A binder that lies across a β-sheet faces a mixed chemical problem: it must cover exposed nonpolar side chains while accommodating the charged ones between them. The site on the putative lyase MJ0807 was of this kind, with valines and tyrosines interspersed among lysines and glutamates. All structures and binding outcomes described here were computed, and none was measured experimentally.

Target sequence: MQKTKLRLIFMIIYKEIAKLNKTFPLLNEEKILLGTDGSVTNILEILFEGECRVETINQKIVANTNYREVILKVNNIPLVYAVSKTPFKNIEEENLREEIKRDLLSADIPIGKIIRKHNLETRREIKYIGIAEIDDYLKSLLKTNYSRLPKRTYNIIYKNKVLMEITEIFAVRGKLVKNTYSID

Starting 73-residue minibinder: ESPAEREFREALEASKQGVRDSRANWQDARRRGASPGAQEAARAEYISMQHFAPQMPRYVRMMNKQDRELRAQ

The predicted pose of the binder on its target:
């Protein structure tokens, strides 16, 4: 029953990225970030050779749902703007629910770390891949002059319910440092 | 009404209701003569909700792929 329902909404990731690339030429690192079902923070650490840190800009629980706005930085370079929604009603285990709530509220902690800390069996379901228009607020936070940047929205599914919905805007364009040995 | 439009409307209404409820709770604490600590906690919650609520449209629009796709045409 549940598998059949999920198959009706399946997205073929490489086709969606190729479609977007026809109208908005993407860098290879942007394609990888848009399409990954793994750790965005790990990819950023590899690319920028440093520890990824989360800066929480704003966070509030409203009607038993946490809304969180963050910037991901490596070496003090802002690389990702993210907004997340965590509906606590979808976490049936009371102890787990309270611990996740505590993790979200008490620390600048990446979502992937919370999942690993609690040993959760989750999957990611990409809902949307596209382009965000970047206003002055986001340009300031992301330290970018680009008016359009790649964006994705995905769900983290736990026990067939949406644990969290996350939207990420990737501002890696033009920020990779050239290697001194890349000359030929 | 699409599912995305419903989500937008419900999130926006929840934030507005949060402001109203926190304001009413603070007013009630004052009327009842609750302790100064209880009154200040209720006031702080109202102010916190009041500062947060204007941001909800940004968060919901950011997550609503339908609105962005329509504009991209």
């Amino acid at each position: 029953m549940q598998k059949t329902k999920l198959r009706l909404i399946f997205m073929i990731i490489y086709k969606e990225i190729a479609k977007l690339n026809k109208t908005f030429p993407l860098l290879n690192e942007e394609k990888i970030l848009l399409g990954t079902d793994g750790s965005v923070t790990n990819i950023l650490e590899i690319l920028f050779e440093g520890e990824c840190r989360v800066e929480t800009i704003n966070q509030k629980i409203v009607a038993n749902t946490n809304y969180r706005e963050v910037i991901l930085k490596v070496n003090n370079i802002p690389l990702v703007y993210a907004v997340s929604k965590t509906p606590f009603k979808n976490i049936e285990e009371e102890n787990l629910r309270e611990e996740i709530k505590r993790d979200l509220l008490s620390a600048d902690i990446p979502i992937g770390k919370i999942i690993r800390k609690h040993n959760l069996e989750t999957r990611r379901e990409i809902k949307y891949i596209g382009i965000a228009e970047i206003d002055d607020y986001l340009k300031s936070l992301l330290k970018t002059n680009y008016s359009r940047l790649p964006k994705r929205t995905y769900n983290i599914i736990y026990k067939n319910k949406v644990l969290m919905e996350i939207t990420e805007i990737f501002a890696v364009r033009g920020k990779l440092v050239k290697n001194t040995y890349s000359i030929d | 009404e699409s599912p995305a439009e419903r989500e937008f409307r419900e999130a926006l209404e929840a934030s507005k209701q949060g402001v109203r409820d926190s304001r009413a709770n603070w007013q009630d604490a004052r009327r009842r003569g609750a302790s100064p600590g209880a009154q200040e906690a209720a006031r702080a919650e109202y102010i916190s909700m009041q500062h947060f609520a204007p941001q909800m449209p940004r968060y919901v629009r950011m997550m609503n792929k339908q609105d962005r796709e329509l504009r991209a045409q």

The starting binder engaged the sheet mainly through helix 2, from Glu45 to Lys65, while Glu7 of helix 1 paired with target Lys85. Each candidate was made by applying script-chosen edits to the best design so far.

## Candidate 1

E45D/M56L/R58L/Y59A altered helix 2, where Glu45 paired with target Lys60, Met56 lay against target Val62 and Tyr67, Arg58 engaged target Asp135 and Tyr137, and Tyr59 met target Asn58, Glu69 and Val83. The combination was predicted to reduce affinity greatly. No reliable binding geometry emerged, and no single edit could be blamed.

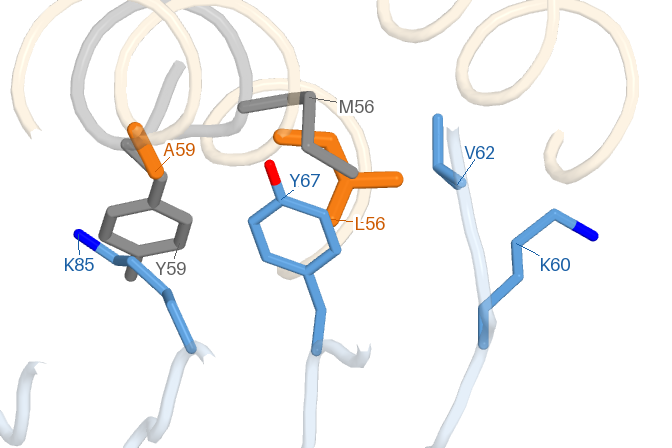
Y59A and M56L near target Lys60, Val62 and Tyr67, with the old binder overlaid on the new pose (old side chains gray, new orange, target blue). Dashes in these pictures mark polar contacts in a single prediction; the discussion ignores those that don't recur across predictions.

## Candidate 2

E45Y/S48Q/R58N/M63W replaced the binder's polar partners for target Lys60 and Asp135, along with a methionine resting on target Val83, Ser84, Lys85 and Glu165. With these edits, the modelled complex was far weaker. Its arrangement was uncertain; lost salt bridges or the bulk of tryptophan may have contributed.

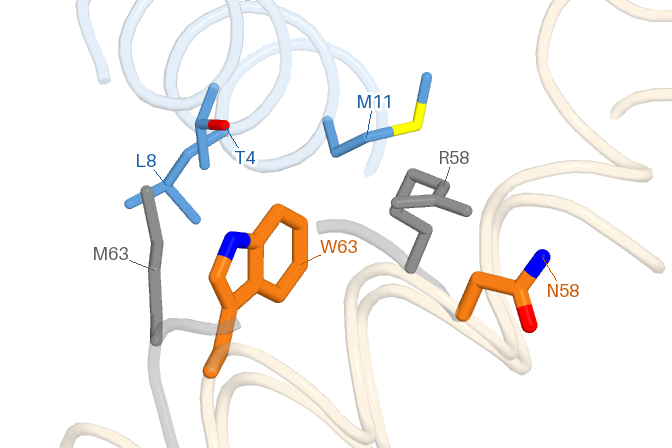
M63W and R58N, with the old binder overlaid on the new pose, near target Thr4, Leu8 and Met11.

## Candidate 3

M62T shortened a helix 2 side chain that touched target Tyr81, Thr167 and Ile169. The variant was predicted to perform on par with the starting design and was not kept. Threonine exchanged target Ile169 for Val83 and retained a backbone hydrogen bond to target Lys151, suggesting that methionine's length was dispensable.

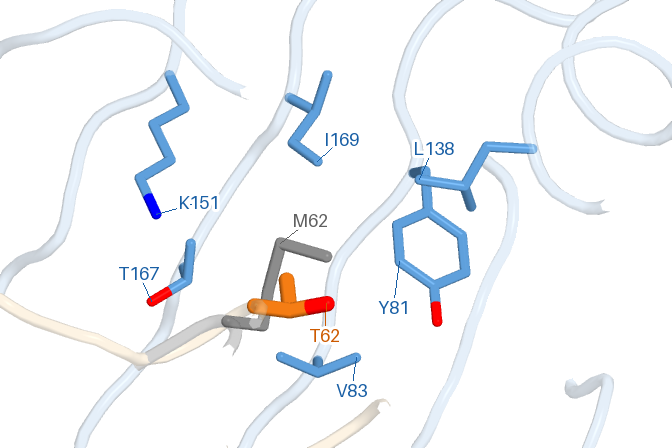
M62T among target Tyr81, Val83, Lys151, Thr167 and Ile169.

## Candidate 4

E7Q/R58L/Y59E/M62Q removed the charges paired with target Lys85 and Asp135, the ring over target Glu69 and Val83, and the methionine beside target Tyr81. Predicted binding was much looser, and the binder had no dependable placement. Putting a carboxylate near target Glu69 was one plausible cause among several.

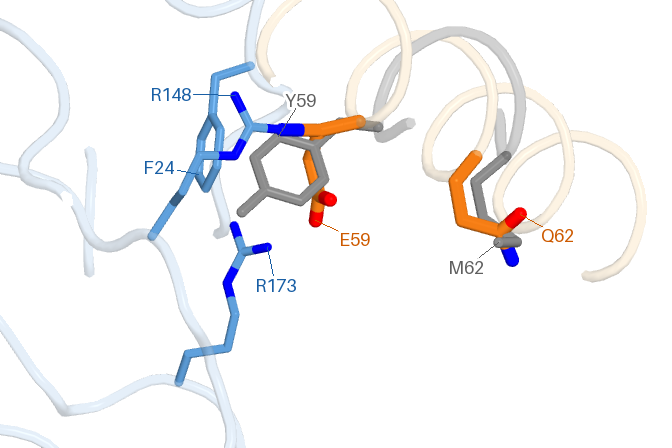
Y59E and M62Q, with the old binder overlaid on the new pose, near target Phe24, Arg148 and Arg173.

## Candidate 5

A14W/R61Y introduced aromatic rings where helix 1 grazed target Val62 and Ala63 and helix 2 grazed target Lys151. The computed effect on binding was strongly detrimental. The binder could not be placed with confidence, perhaps because tryptophan overfilled the space left for alanine.

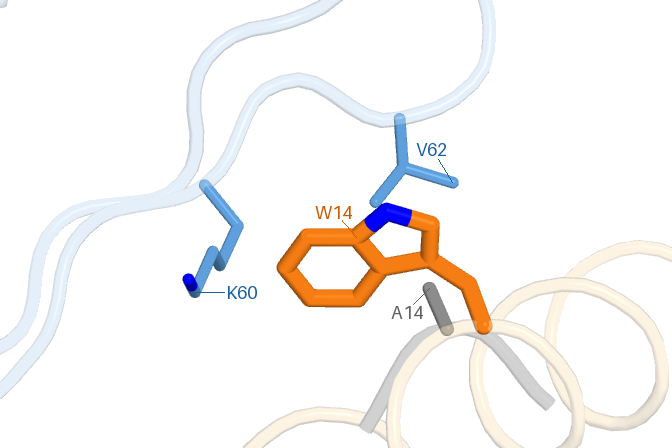
A14W, with the old binder overlaid on the new pose, near target Lys60 and Val62.

## Candidate 6

Q55F replaced a helix 2 glutamine that only brushed target Asn58. Recognition of the target was predicted to improve greatly, and the edit was carried forward. Phe55 settled against target Tyr67, Glu69 and Val83, probably burying surface that the polar amide had left uncovered. The binder also shifted, gaining hydrogen bonds from Tyr59 to target Glu165 and from Gln66 to target Lys151 and Thr153, while Tyr59 lost its bond to target Asn58.

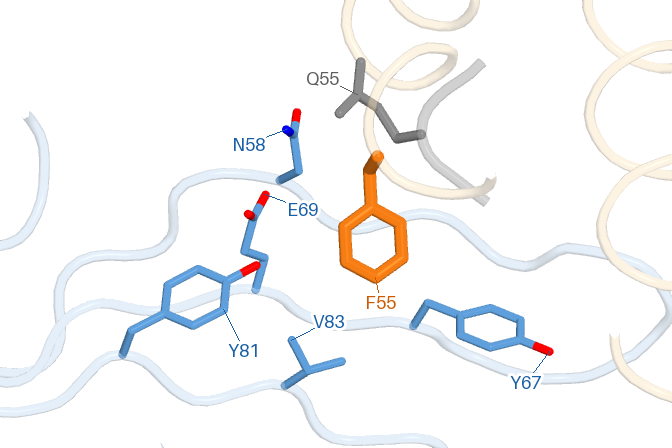
Q55F beside target Asn58, Tyr67, Glu69 and Val83.

## Candidate 7

F55K/M56V/M63F/K65E changed the new phenylalanine, the methionine over target Val62 and Tyr67, and residues lightly touching target Glu165 and Glu133. The set was predicted to reduce affinity sharply. Phe63 spread across the sheet and Glu65 paired with target Lys151, but Lys55 and Val56 made little contact. These gains apparently could not replace the central nonpolar packing.

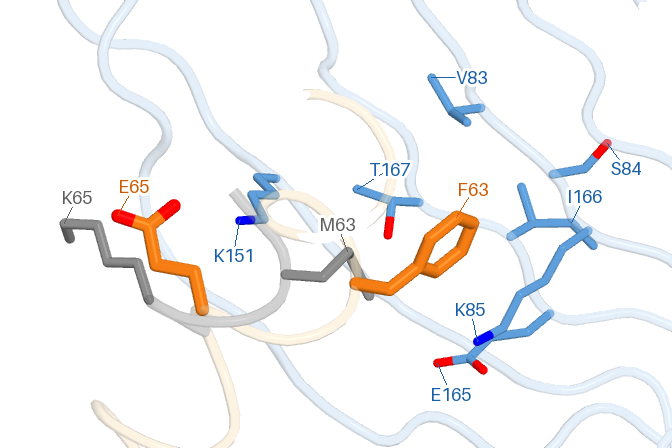
M63F and K65E with target Val83, Lys85, Lys151 and Glu165.

## Candidate 8

A4G removed a methyl group from helix 1 that had no persistent target contact. The modelled complex was essentially no different in strength, and the edit was set aside. Glycine likewise stayed clear of the target, which probably explained the indifference.

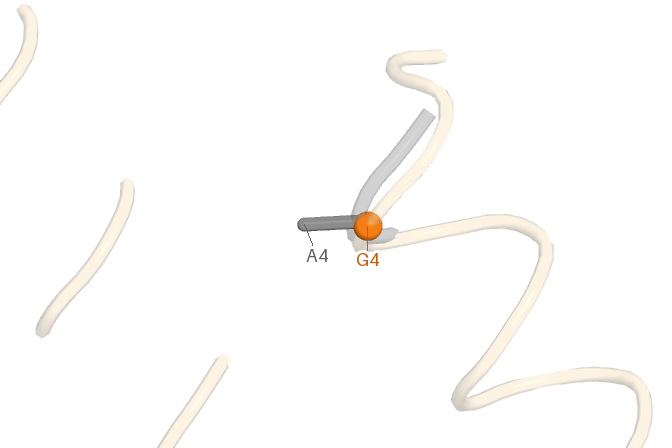
A4G, with no target residue close enough to be drawn.

## Candidate 9

F8R/Q27E/E40R/Y46F spanned both helices, although only Phe8 had reached the target, skimming its Lys85 and Glu165. The variant was predicted to perform better than the best design so far, and all four edits were kept. None of the new side chains contacted the target steadily. Binder His51 gained a hydrogen bond to the backbone of target Ile57, and Met62 met target Thr167, but the contacts did not clearly explain the gain.

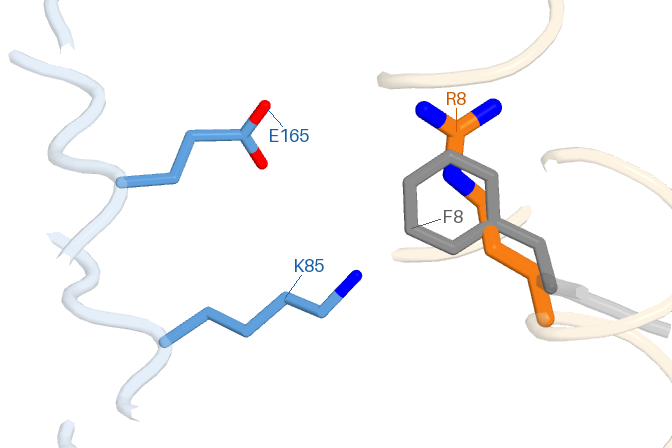
F8R near target Lys85 and Glu165.

## Candidate 10

A4G/M56I combined the earlier glycine edit with replacement of the methionine lying on target Tyr67. Predicted binding was looser. Ile56 made no lasting contact and, since A4G alone had been neutral, was the likelier cause. A β-branched side chain has less reach than methionine and generally suits a helix less well.

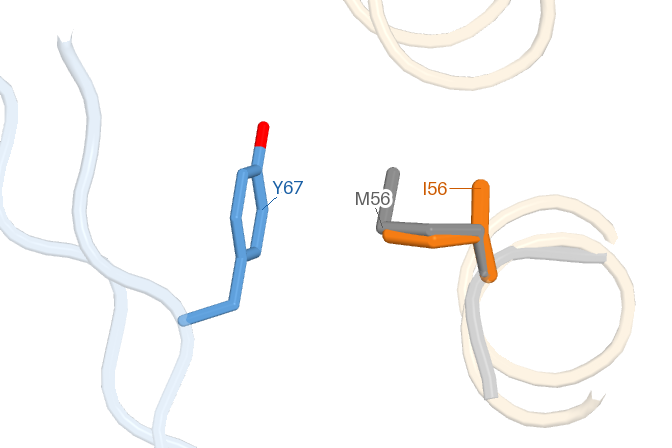
M56I near target Tyr67.

## Candidate 11

R58M replaced the arginine that formed a salt bridge with target Asp135 and leaned on target Tyr137. The computed effect on binding was neutral, and arginine was retained. Methionine preserved the tyrosine contact without the charge, suggesting that the salt bridge contributed little.

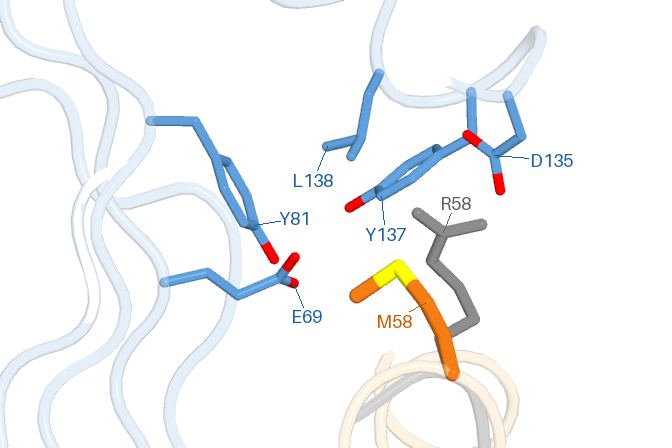
R58M beside target Asp135, Tyr137 and Leu138.

## Candidate 12

R58E reversed the charge of the same arginine beside target Asp135 and Tyr137. Recognition was predicted to deteriorate severely. Glu58 lost the tyrosine contact and brought its negative charge close to the aspartate. Given the tolerance of methionine, repulsion and lost packing were likelier causes than the missing salt bridge.

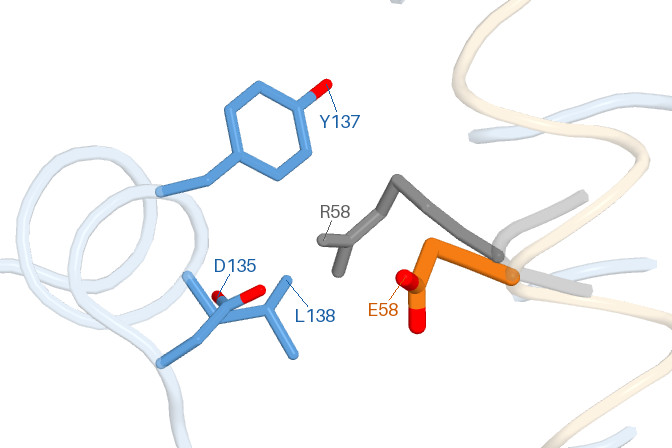
R58E beside target Asp135, Tyr137 and Leu138.

## Candidate 13

S15I/Q66E changed a helix 1 serine grazing target Val62 and a helix 2 glutamine engaging target Tyr128, Lys151 and Thr153. The pair was predicted to preserve affinity and was not adopted. Ile15 rested on the valine and Glu66 formed a salt bridge with the lysine. Losses elsewhere, including the bridge from binder Glu45 to target Lys60, may have offset these gains.

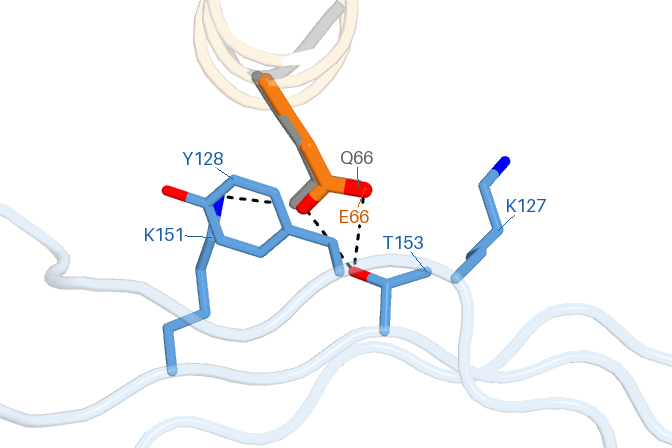
Q66E among target Lys127, Tyr128, Lys151 and Thr153.

## Candidate 14

H51R/Y59D altered helix 2, where His51 hydrogen-bonded to target Ile57 and Asn58, and Tyr59 covered target Tyr67 and Val83 while bonding to target Glu165. With both edits, the modelled complex was far weaker and its geometry unreliable. Exchanging a ring for a short carboxylate near target glutamates was a plausible cause, although H51R could also have contributed.

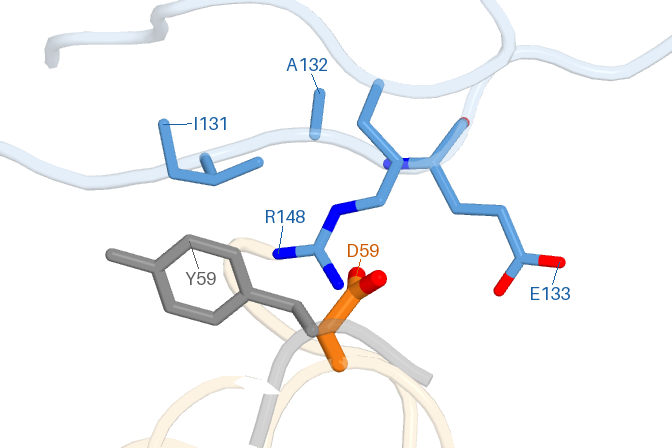
Y59D, with the old binder overlaid on the new pose, near target Ile131, Glu133 and Arg148.

## Candidate 15

R8F/E27Q/F46Y/F55Q restored four starting residues; of those replaced, only Phe55 steadily touched the target, at its Tyr67, Glu69 and Val83. The variant was predicted to perform far worse than the best design so far. Gln55 left that patch for target Tyr137, consistent with the importance of the ring, although the other reversions may have added to the loss.

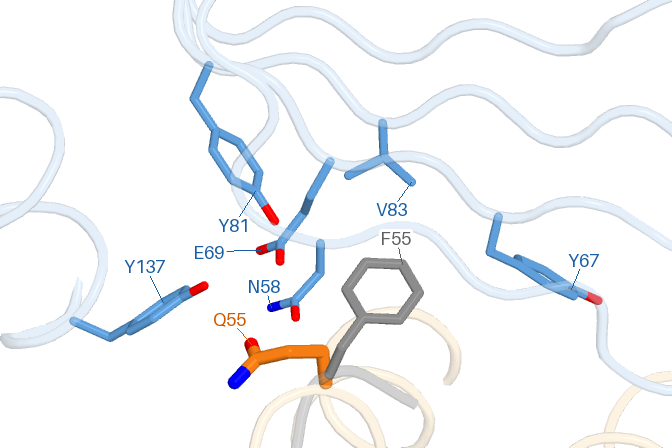
F55Q with target Tyr67, Glu69, Val83 and Tyr137.

## Candidate 16

M49Q/M56I replaced the helix 2 methionines lying against target Lys60 and Tyr67, respectively. Predicted binding was looser. Both contacts survived, but binder Glu45 lost its salt bridge to target Lys60. Isoleucine at position 56 had now accompanied a decline with and without the tyrosine contact, so loss of that contact could not be the whole explanation.

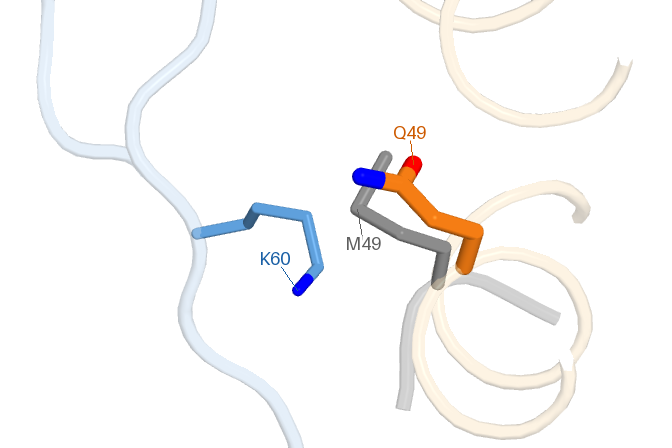
M49Q beside target Lys60.

## Candidate 17

Q66E, now alone, placed a charge where glutamine touched target Tyr128 and hydrogen-bonded to target Lys151 and Thr153. Its computed effect was neutral, and it was not kept. The salt bridge to target Lys151 again formed while that to target Lys60 disappeared. An exposed ion pair may have offered little over the hydrogen bond it replaced.

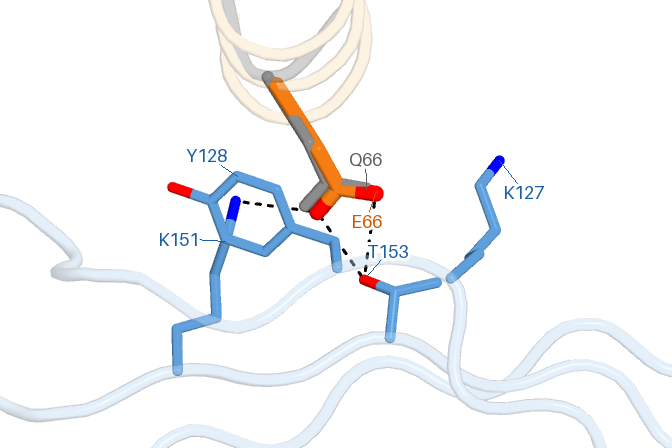
Q66E with target Lys127, Tyr128, Lys151 and Thr153.

## Candidate 18

G18A/P54D replaced a glycine in helix 1 and a proline in helix 2, neither in sustained contact with the target. Recognition was predicted to improve slightly, and both edits were kept. Ala18 just reached target Val62, whereas Asp54 stayed clear. Because glycine and proline both tend to destabilize helices, the gain may have come from a steadier fold, but neither edit was tested alone.

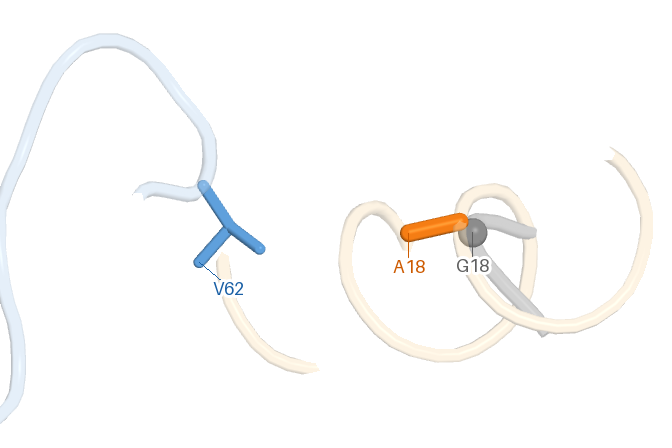
G18A near target Val62.

## The resulting design

Candidate 18 was the best design overall, with predicted binding far better than at the start. It carried Q55F, F8R/Q27E/E40R/Y46F and G18A/P54D.

Final sequence: ESPAERERREALEASKQAVRDSRANWEDARRRGASPGAQRAARAEFISMQHFADFMPRYVRMMNKQDRELRAQ

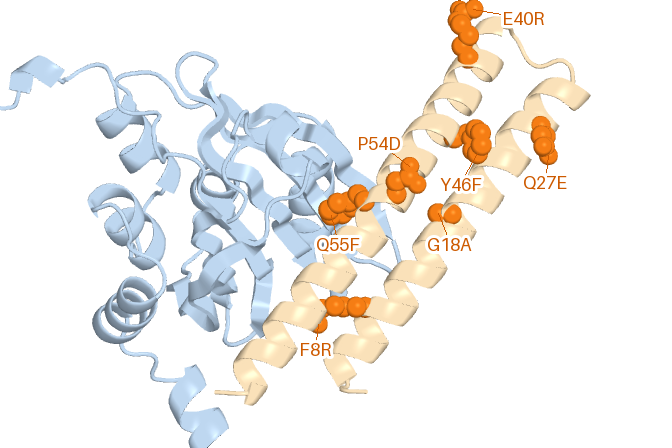
The whole final complex, with the target pale blue, the binder pale orange and side chains that differ from the start as orange spheres.

The predictions favored a helix presenting a nonpolar, largely aromatic face to target Val62, Tyr67 and Val83, formed by binder Phe52, Phe55, Met56 and Tyr59. The evidence was clearest for phenylalanine at position 55, which gave a large gain alone. Methionine at 56 and tyrosine at 59 also appeared preferable, although they were only replaced alongside other edits, and Phe52 was never varied.

Around this core, binder Glu45, Ser48 and Met49 engaged target Lys60, Glu7 paired with target Lys85, and Gln66, Glu69 and Leu70 of the binder gathered around target Tyr128. The periphery allowed some choice: binder position 58 accepted arginine or methionine, 62 methionine or threonine, and 66 glutamine or glutamate, with no predicted reward for the added salt bridge. The predictions argued against a negative charge at position 58 and, less certainly because the edits came in groups, against lysine at 55, β-branching at 56, small or acidic residues at 59 and a bulky ring at 14.